# Minibinder mutations against a Veillonella Asp23/Gls24 protein

The target is an Asp23/Gls24 family envelope stress response protein from Veillonella, possibly a single domain of it.

Target sequence: MSQDDKLNYGLDTATVDIADSVIIDVAIKPLSTIPGIHSLSPRLYDEIVDGITNAFGQKNLPGINVKHRKGFIEINVYIRCLYGYNVIDIAKQLQSEIKQTLKNTLDLDHVKVDVHIEGIIKE

Starting minibinder: SEPMRIFREVVQQIRDYIEEVRREDPNAEITFTTRVLTPEEVAELPGIEDPGHPEVRYALRVVINGEEFNLVVTMPV

The predicted pose of the binder on its target:
């Protein structure tokens, strides 16, 4: 029993993992509403829209990954920001909104969100 | 076209935020570090494509009362 976030699925000895794809699907939603992310960032949003089911039916969404750590879930988000916006404000909004939606939707309480700003875009 | 100026603006935004936090909580435990990423660390970043020209990437890490975020700022050389 090495994963404390598993759910018991109808059996005393059975566990159910929340799939990483479900975590990503919930976590991605705030990115589209935060001012200063490059206009639904065409690169970030294109990666989400172009999410690819690999040959085994797994869906990958570039720009977000999930790591399962001891005692918490680590979400890594990679974005590009518009020039003229405060990057700290963007990062704080991302961290807060992703944590909140994961708690509200999936009842995940121990989430760390790392924001990676890959570049600043001038339009 | 001044990558260092953009980097300085980002650092200043972080410093301004730290000052705001200290005004609200003088006992806040705050850590701010910057460093240049190694080529090995850059190669491990997901979603990063080869730009075809030299780049420098800075890691900016801010921790406030155990809450942290990490920023990676990419600048052409």
């Amino acid at each position: 029993m090495s994963q404390d976030d598993k759910l018991n699925y109808g059996l005393d000895t059975a566990t159910v993992d929340i799939a990483d794809s479900v975590i990503i699907d919930v976590a991605i939603k705030p990115l589209s509403t935060i001012p200063g992310i490059h206009s639904l960032s065409p690169r970030l949003y294109d990666e989400i829209v172009d999410g690819i089911t690999n040959a085994f039916g797994q869906k990958n969404l570039p720009g977000i990954n999930v790591k399962h750590r001891k005692g918490f879930i680590e979400i890594n988000v990679y974005i590009r920001c518009l020039y003229g916006y405060n990057v700290i404000d963007i990062a704080k909004q991302l961290q807060s909104e992703i944590k909140q939606t994961l708690k509200n939707t999936l009842d995940l309480d121990h989430v760390k969100v790392d924001v990676h700003i890959e570049g600043i875009i001038k339009e | 076209s001044e990558p260092m100026r953009i980097f300085r603006e980002v650092v200043q935004q972080i410093r301004d935020y730290i000052e705001e936090v200290r005004r609200e909580d003088p006992n806040a435990e705050i850590t701010f570090t910057t460093r240049v990423l190694t080529p090995e660390e850059v190669a491990e970043l997901p979603g990063i494509e080869d730009p075809g020209h030299p780049e420098v990437r800075y890691a900016l890490r801010v921790v406030i009362n155990g809450e942290e975020f990490n920023l990676v700022v990419t600048m052409p050389v």

Every structure and every effect on binding described here comes from computation, not experiment.

## Round 1: L71E

What happens when L71, in the binder's third strand, becomes glutamate?

The mutation is predicted to be severely damaging, so the starting design remains the incumbent. L71 rests against the target's V87 and I117, whereas the variant cannot be placed reliably. Burying a charge among these hydrophobic residues is probably costly.

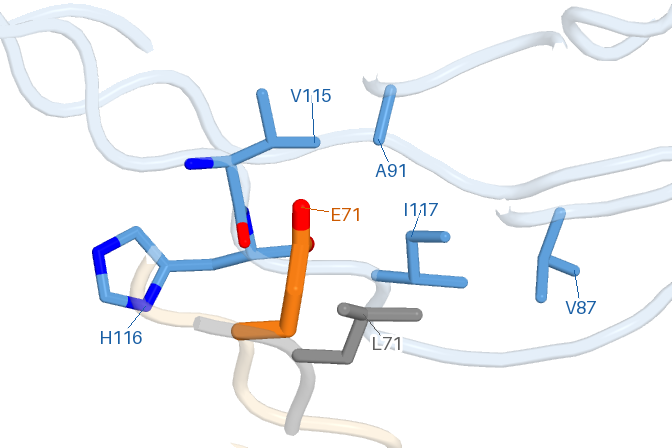
L71E overlaid on the earlier pose near target V87, V115 and I117, with the old side chain gray, the new one orange and target residues blue. Here and below, any dashes link polar atoms that lie close in one sampled model; some don't hold up in repeat predictions, and the text doesn't count them.

## Round 2: E68S

How does serine fare in place of E68, on the same strand?

It comes out ahead in the prediction and becomes the incumbent. E68 forms a salt bridge with target K112 but lies near the like-charged D114. S68 gives up that bridge, hydrogen-bonds to D114 and pairs backbone to backbone with target V115. Relieving the repulsion plausibly lets the strands meet. Binder E20 also gains a salt bridge with target K92.

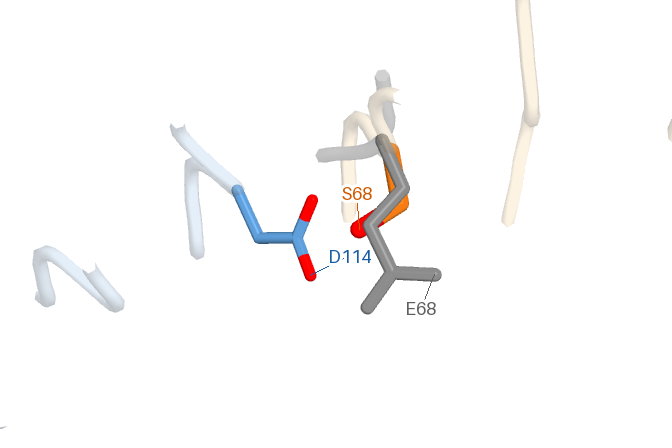
E68S beside target D114, with the old binder overlaid on the new pose.

## Round 3: G66K/E67Y

What follows from lysine at loop position 66 and tyrosine at the neighboring strand position?

The pair is expected to reduce affinity and is dropped. G66 only grazes target K112 and D114, while E67 bridges to target K99 and hydrogen-bonds to the V113 backbone. The variant has no dependable pose. Losing the acid may matter, but so may replacing a flexible glycine.

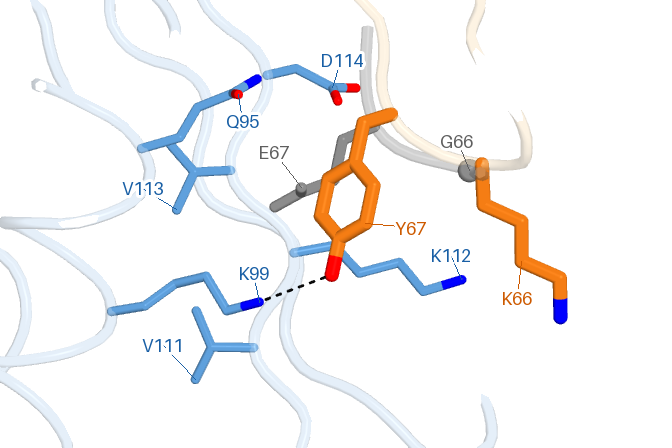
G66K/E67Y near target K99, K112, V113 and D114.

## Round 4: Y17R/G47V

What about arginine in the first helix together with valine in a loop?

Both are predicted to be tolerated, and the incumbent stays. Like Y17, R17 lies against target I88 and K92, its long side chain perhaps making up for the like charge beside K92. G47's backbone hydrogen bond to target R80 gives way to a glancing contact.

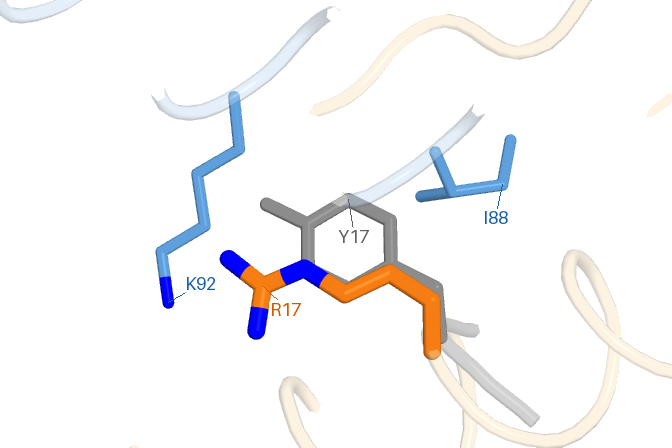
Y17R with target I88 and K92.

## Round 5: P46H/F69Y

How do histidine in that loop and tyrosine on the third strand compare with the incumbent?

They come out behind in the prediction and are discarded. P46 leans on target E118, while H46 merely brushes target Y45. F69 contacts target I88, A91 and Q95; Y69 trades I88 for K92. The binder also loses V10's contact with target V87 and E20's salt bridge. The hydroxyl may displace the ring, though either mutation could be responsible.

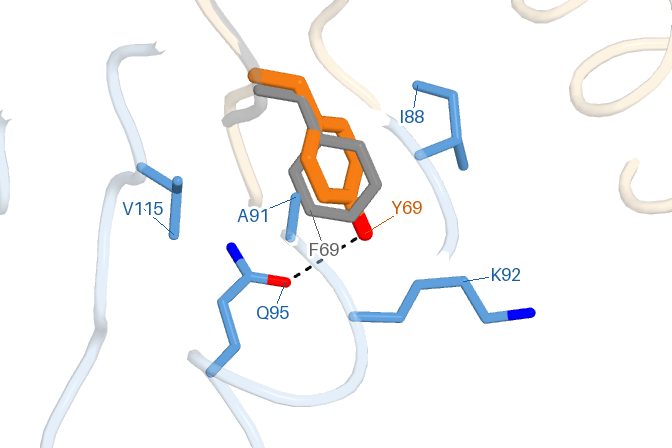
F69Y among target I88, A91, K92 and Q95.

## Round 6: E67Q/N70Y

What is the effect of glutamine at 67 and tyrosine at 70, both on the third strand?

A large drop in affinity is expected, so neither is kept. Glutamine cannot reproduce E67's salt bridge with target K99. N70 pairs with the backbone of target V115 and I117 and hydrogen-bonds to H116, a spot that a bulky ring might crowd. No trustworthy pose emerges to separate these explanations.

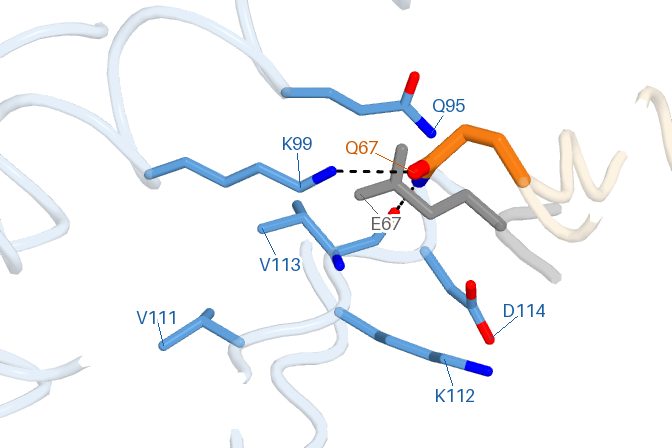
E67Q near target Q95, K99, K112 and V113.

## Round 7: E67D/N70D

How does aspartate perform at those same positions?

The combination is predicted to be damaging, and the incumbent holds. D67 keeps the charge but makes no lasting target contact, perhaps because it is too short. D70 loses the backbone pairing and sits near the target's acidic D114. The pose shifts, and binder S68 loses its hydrogen bond to D114.

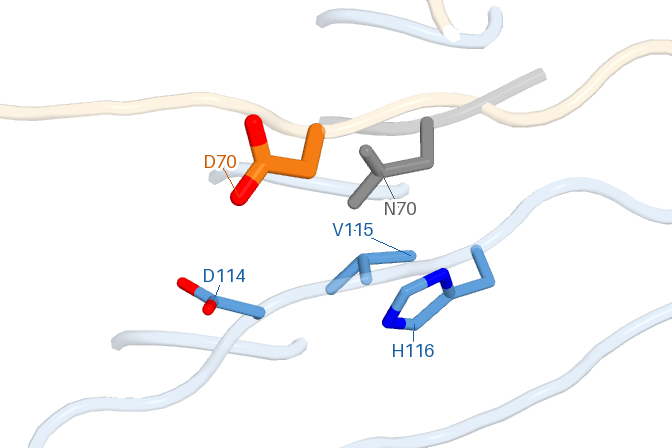
N70D beside target D114, V115 and H116.

## Round 8: A59R

What does arginine do in place of A59, in the second strand?

It is predicted to be tolerated but is not adopted. Neither residue steadily contacts the target, which likely explains the indifference.

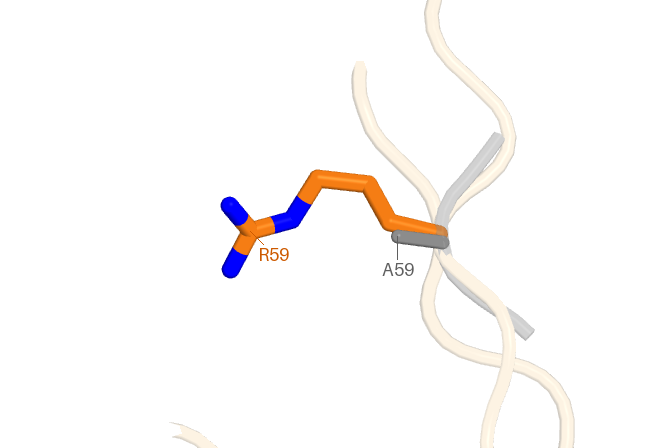
A59R, with no target residue close enough to draw.

## Round 9: Q13Y/I14V

How does the first helix respond to tyrosine at 13 and valine at 14?

The variant comes out level in the prediction, leaving the incumbent in place. Y13 retains contact with target N86 but loses Q13's hydrogen bond to the V87 backbone. V14 still meets target I88, suggesting that a smaller hydrophobic residue suffices.

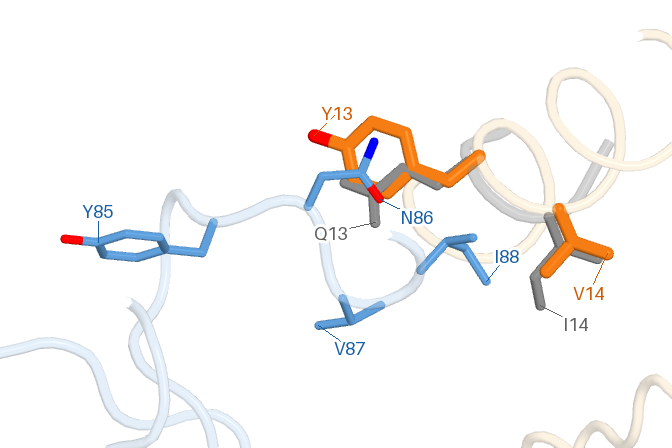
Q13Y/I14V against target N86, V87 and I88.

## Round 10: E2Y/I14K

And with tyrosine at 2 and lysine at 14 in that helix?

These are predicted to be highly damaging and are set aside. E2 forms a salt bridge with target K122, and I14 covers target I88. The variant's placement is uncertain; removing the charge pair or putting a charge against I88 could each explain the loss.

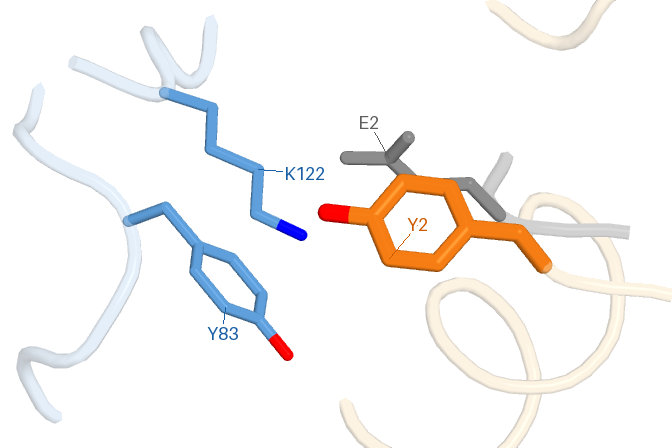
E2Y near target Y83 and K122, with the variant overlaid on the earlier pose.

## Round 11: I14Q/S68W

What results from glutamine at helix position 14 and tryptophan at strand position 68?

The design falls far behind in the prediction, and the incumbent stands. No convincing pose is found. Glutamine would bring a polar group to target I88, and tryptophan may be too large where S68 meets target D114 and V115.

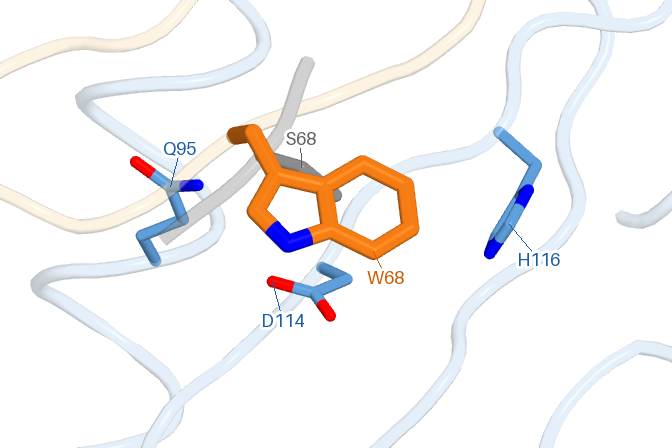
S68W near target Q95, D114 and H116.

## Round 12: E44A/F69Q

How does alanine in the second helix combine with glutamine at strand position 69?

The pair is expected to enhance affinity and becomes the incumbent. Position 44 has no steady target contact before or after. Q69 loses F69's contact with target I88, keeps A91 and adds a hydrogen bond to Q95, while binder Q13 and L71 now reach I88. That hydrogen bond is a plausible cause, although F69Q is not tested alone.

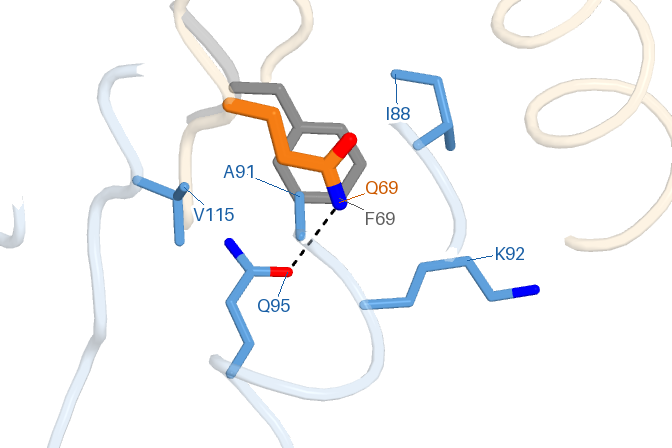
F69Q among target I88, A91 and Q95.

## Round 13: S68E

What if position 68 returns to glutamate in this new setting?

The reversal is predicted to be very damaging, so serine stays. S68 hydrogen-bonds to target Q95 and D114 and pairs with V115, whereas the variant yields no reliable arrangement. This lone mutation supports the inference that an acid beside D114 is unfavorable.

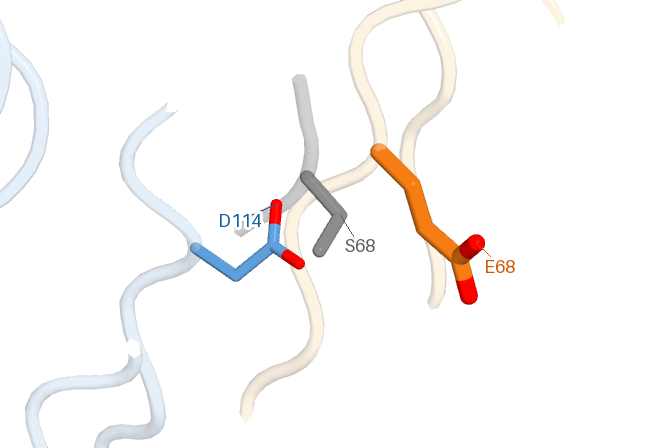
S68E beside target D114, with the variant overlaid on the earlier pose.

## Round 14: R15V/I64F

What comes of valine in the first helix and phenylalanine in the second strand?

They are predicted to be strongly advantageous, and both enter the incumbent. Neither position steadily touches the target before or after. Elsewhere, binder E9 gains a hydrogen bond to target Y83 and binder L45 meets target E118, while L71 leaves I88. The contacts do not explain so large a gain; a subtle change in the binder's own packing is one possibility.

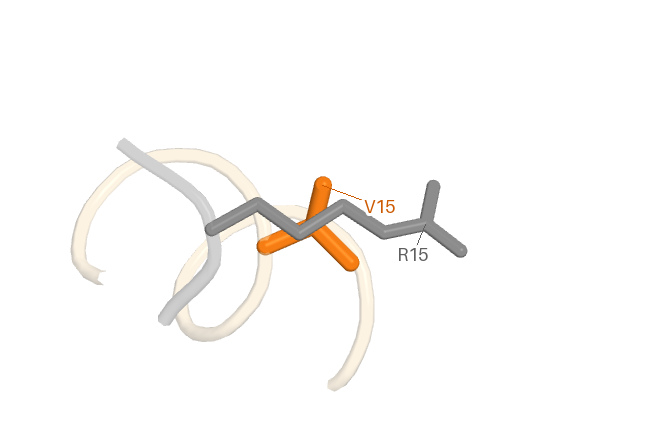
R15V, with no target residue near enough to show.

## Round 15: L45I/Q69N

How do isoleucine at loop position 45 and asparagine at strand position 69 fare?

They are expected to reduce affinity sharply and are not retained. I45 loses leucine's contact with target E118. N69 still hydrogen-bonds to target Q95 but no longer reaches A91. The binder's V10 also leaves target V87, and E20 loses K92. The Q95 hydrogen bond alone seems insufficient, though the two mutations cannot be separated.

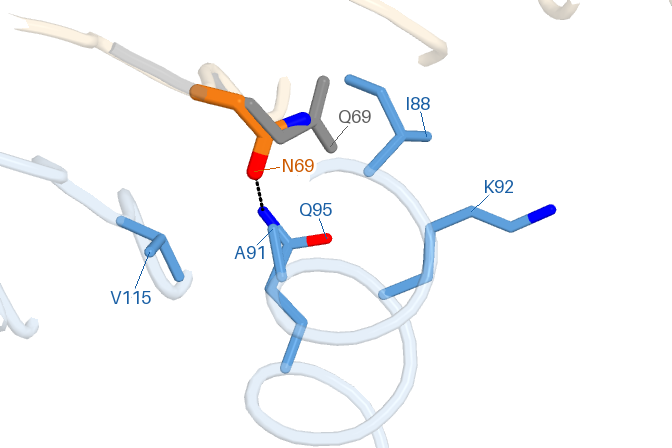
Q69N near target A91 and Q95.

## Round 16: S68E/Q69F

What happens when both strand positions regain their starting residues?

The variant comes out far behind in the prediction, and the incumbent is unchanged. E68 keeps the pairing with target V115 but again puts like charge beside D114. F69 nestles against target V87, I88, A91 and I117, giving up the Q95 hydrogen bond. Binder V10 and E20 lose their contacts with target V87 and K92. The added hydrophobic contact apparently cannot offset these costs.

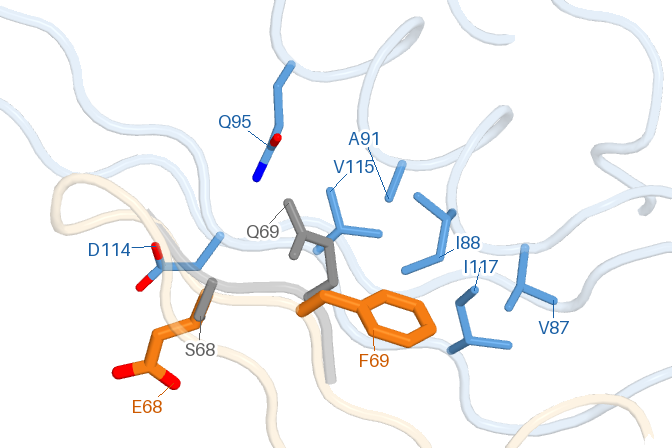
S68E/Q69F among target V87, I88, A91, Q95, D114 and I117.

## What this target wants from a binder

The best design, from round 14, carries R15V/E44A/I64F/E68S/F69Q. It is predicted to bind far better than the start, with a confidently modelled interface.

Final minibinder: SEPMRIFREVVQQIVDYIEEVRREDPNAEITFTTRVLTPEEVAALPGIEDPGHPEVRYALRVVFNGESQNLVVTMPV

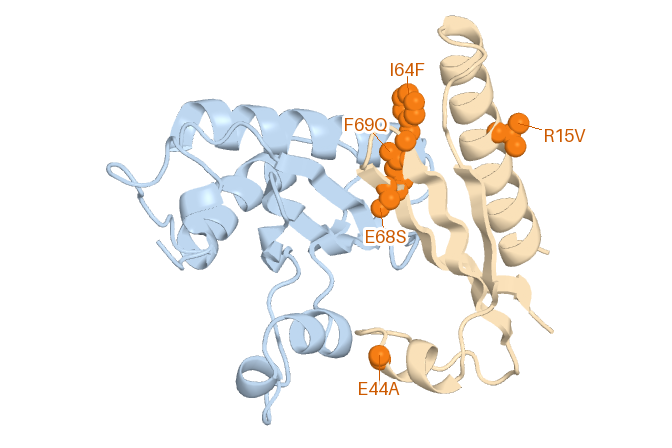
The final complex, with the target pale blue, the binder pale orange and side chains that differ from the start as orange spheres.

The predictions favor a binder strand that pairs with the target's V115 and I117 backbone through positions 68, 70 and 72. Along it, they favor glutamate at 67 to reach target K99, a small neutral hydrogen-bonding residue at 68 beside D114, glutamine at 69 spanning A91 and Q95, asparagine at 70 by H116, and leucine at 71 against V87 and I117. Preferences at 67, 69 and 70 rest only on paired mutations.

On the binder's first helix, the models favor hydrophobic residues at 10 and 14 over target V87 and I88, flanked by E2 and E20 pairing with target K122 and K92. Positions 13, 17 and 59 appear more permissive. V15 and F64 are favored together, for unclear reasons.

The predictions argue most directly against glutamate at 68 or 71. More tentatively, they disfavor polar or charged residues at 14, shorter side chains at 67 and 69, a bulky ring at 68 or 70, and an acid at 70 near target D114.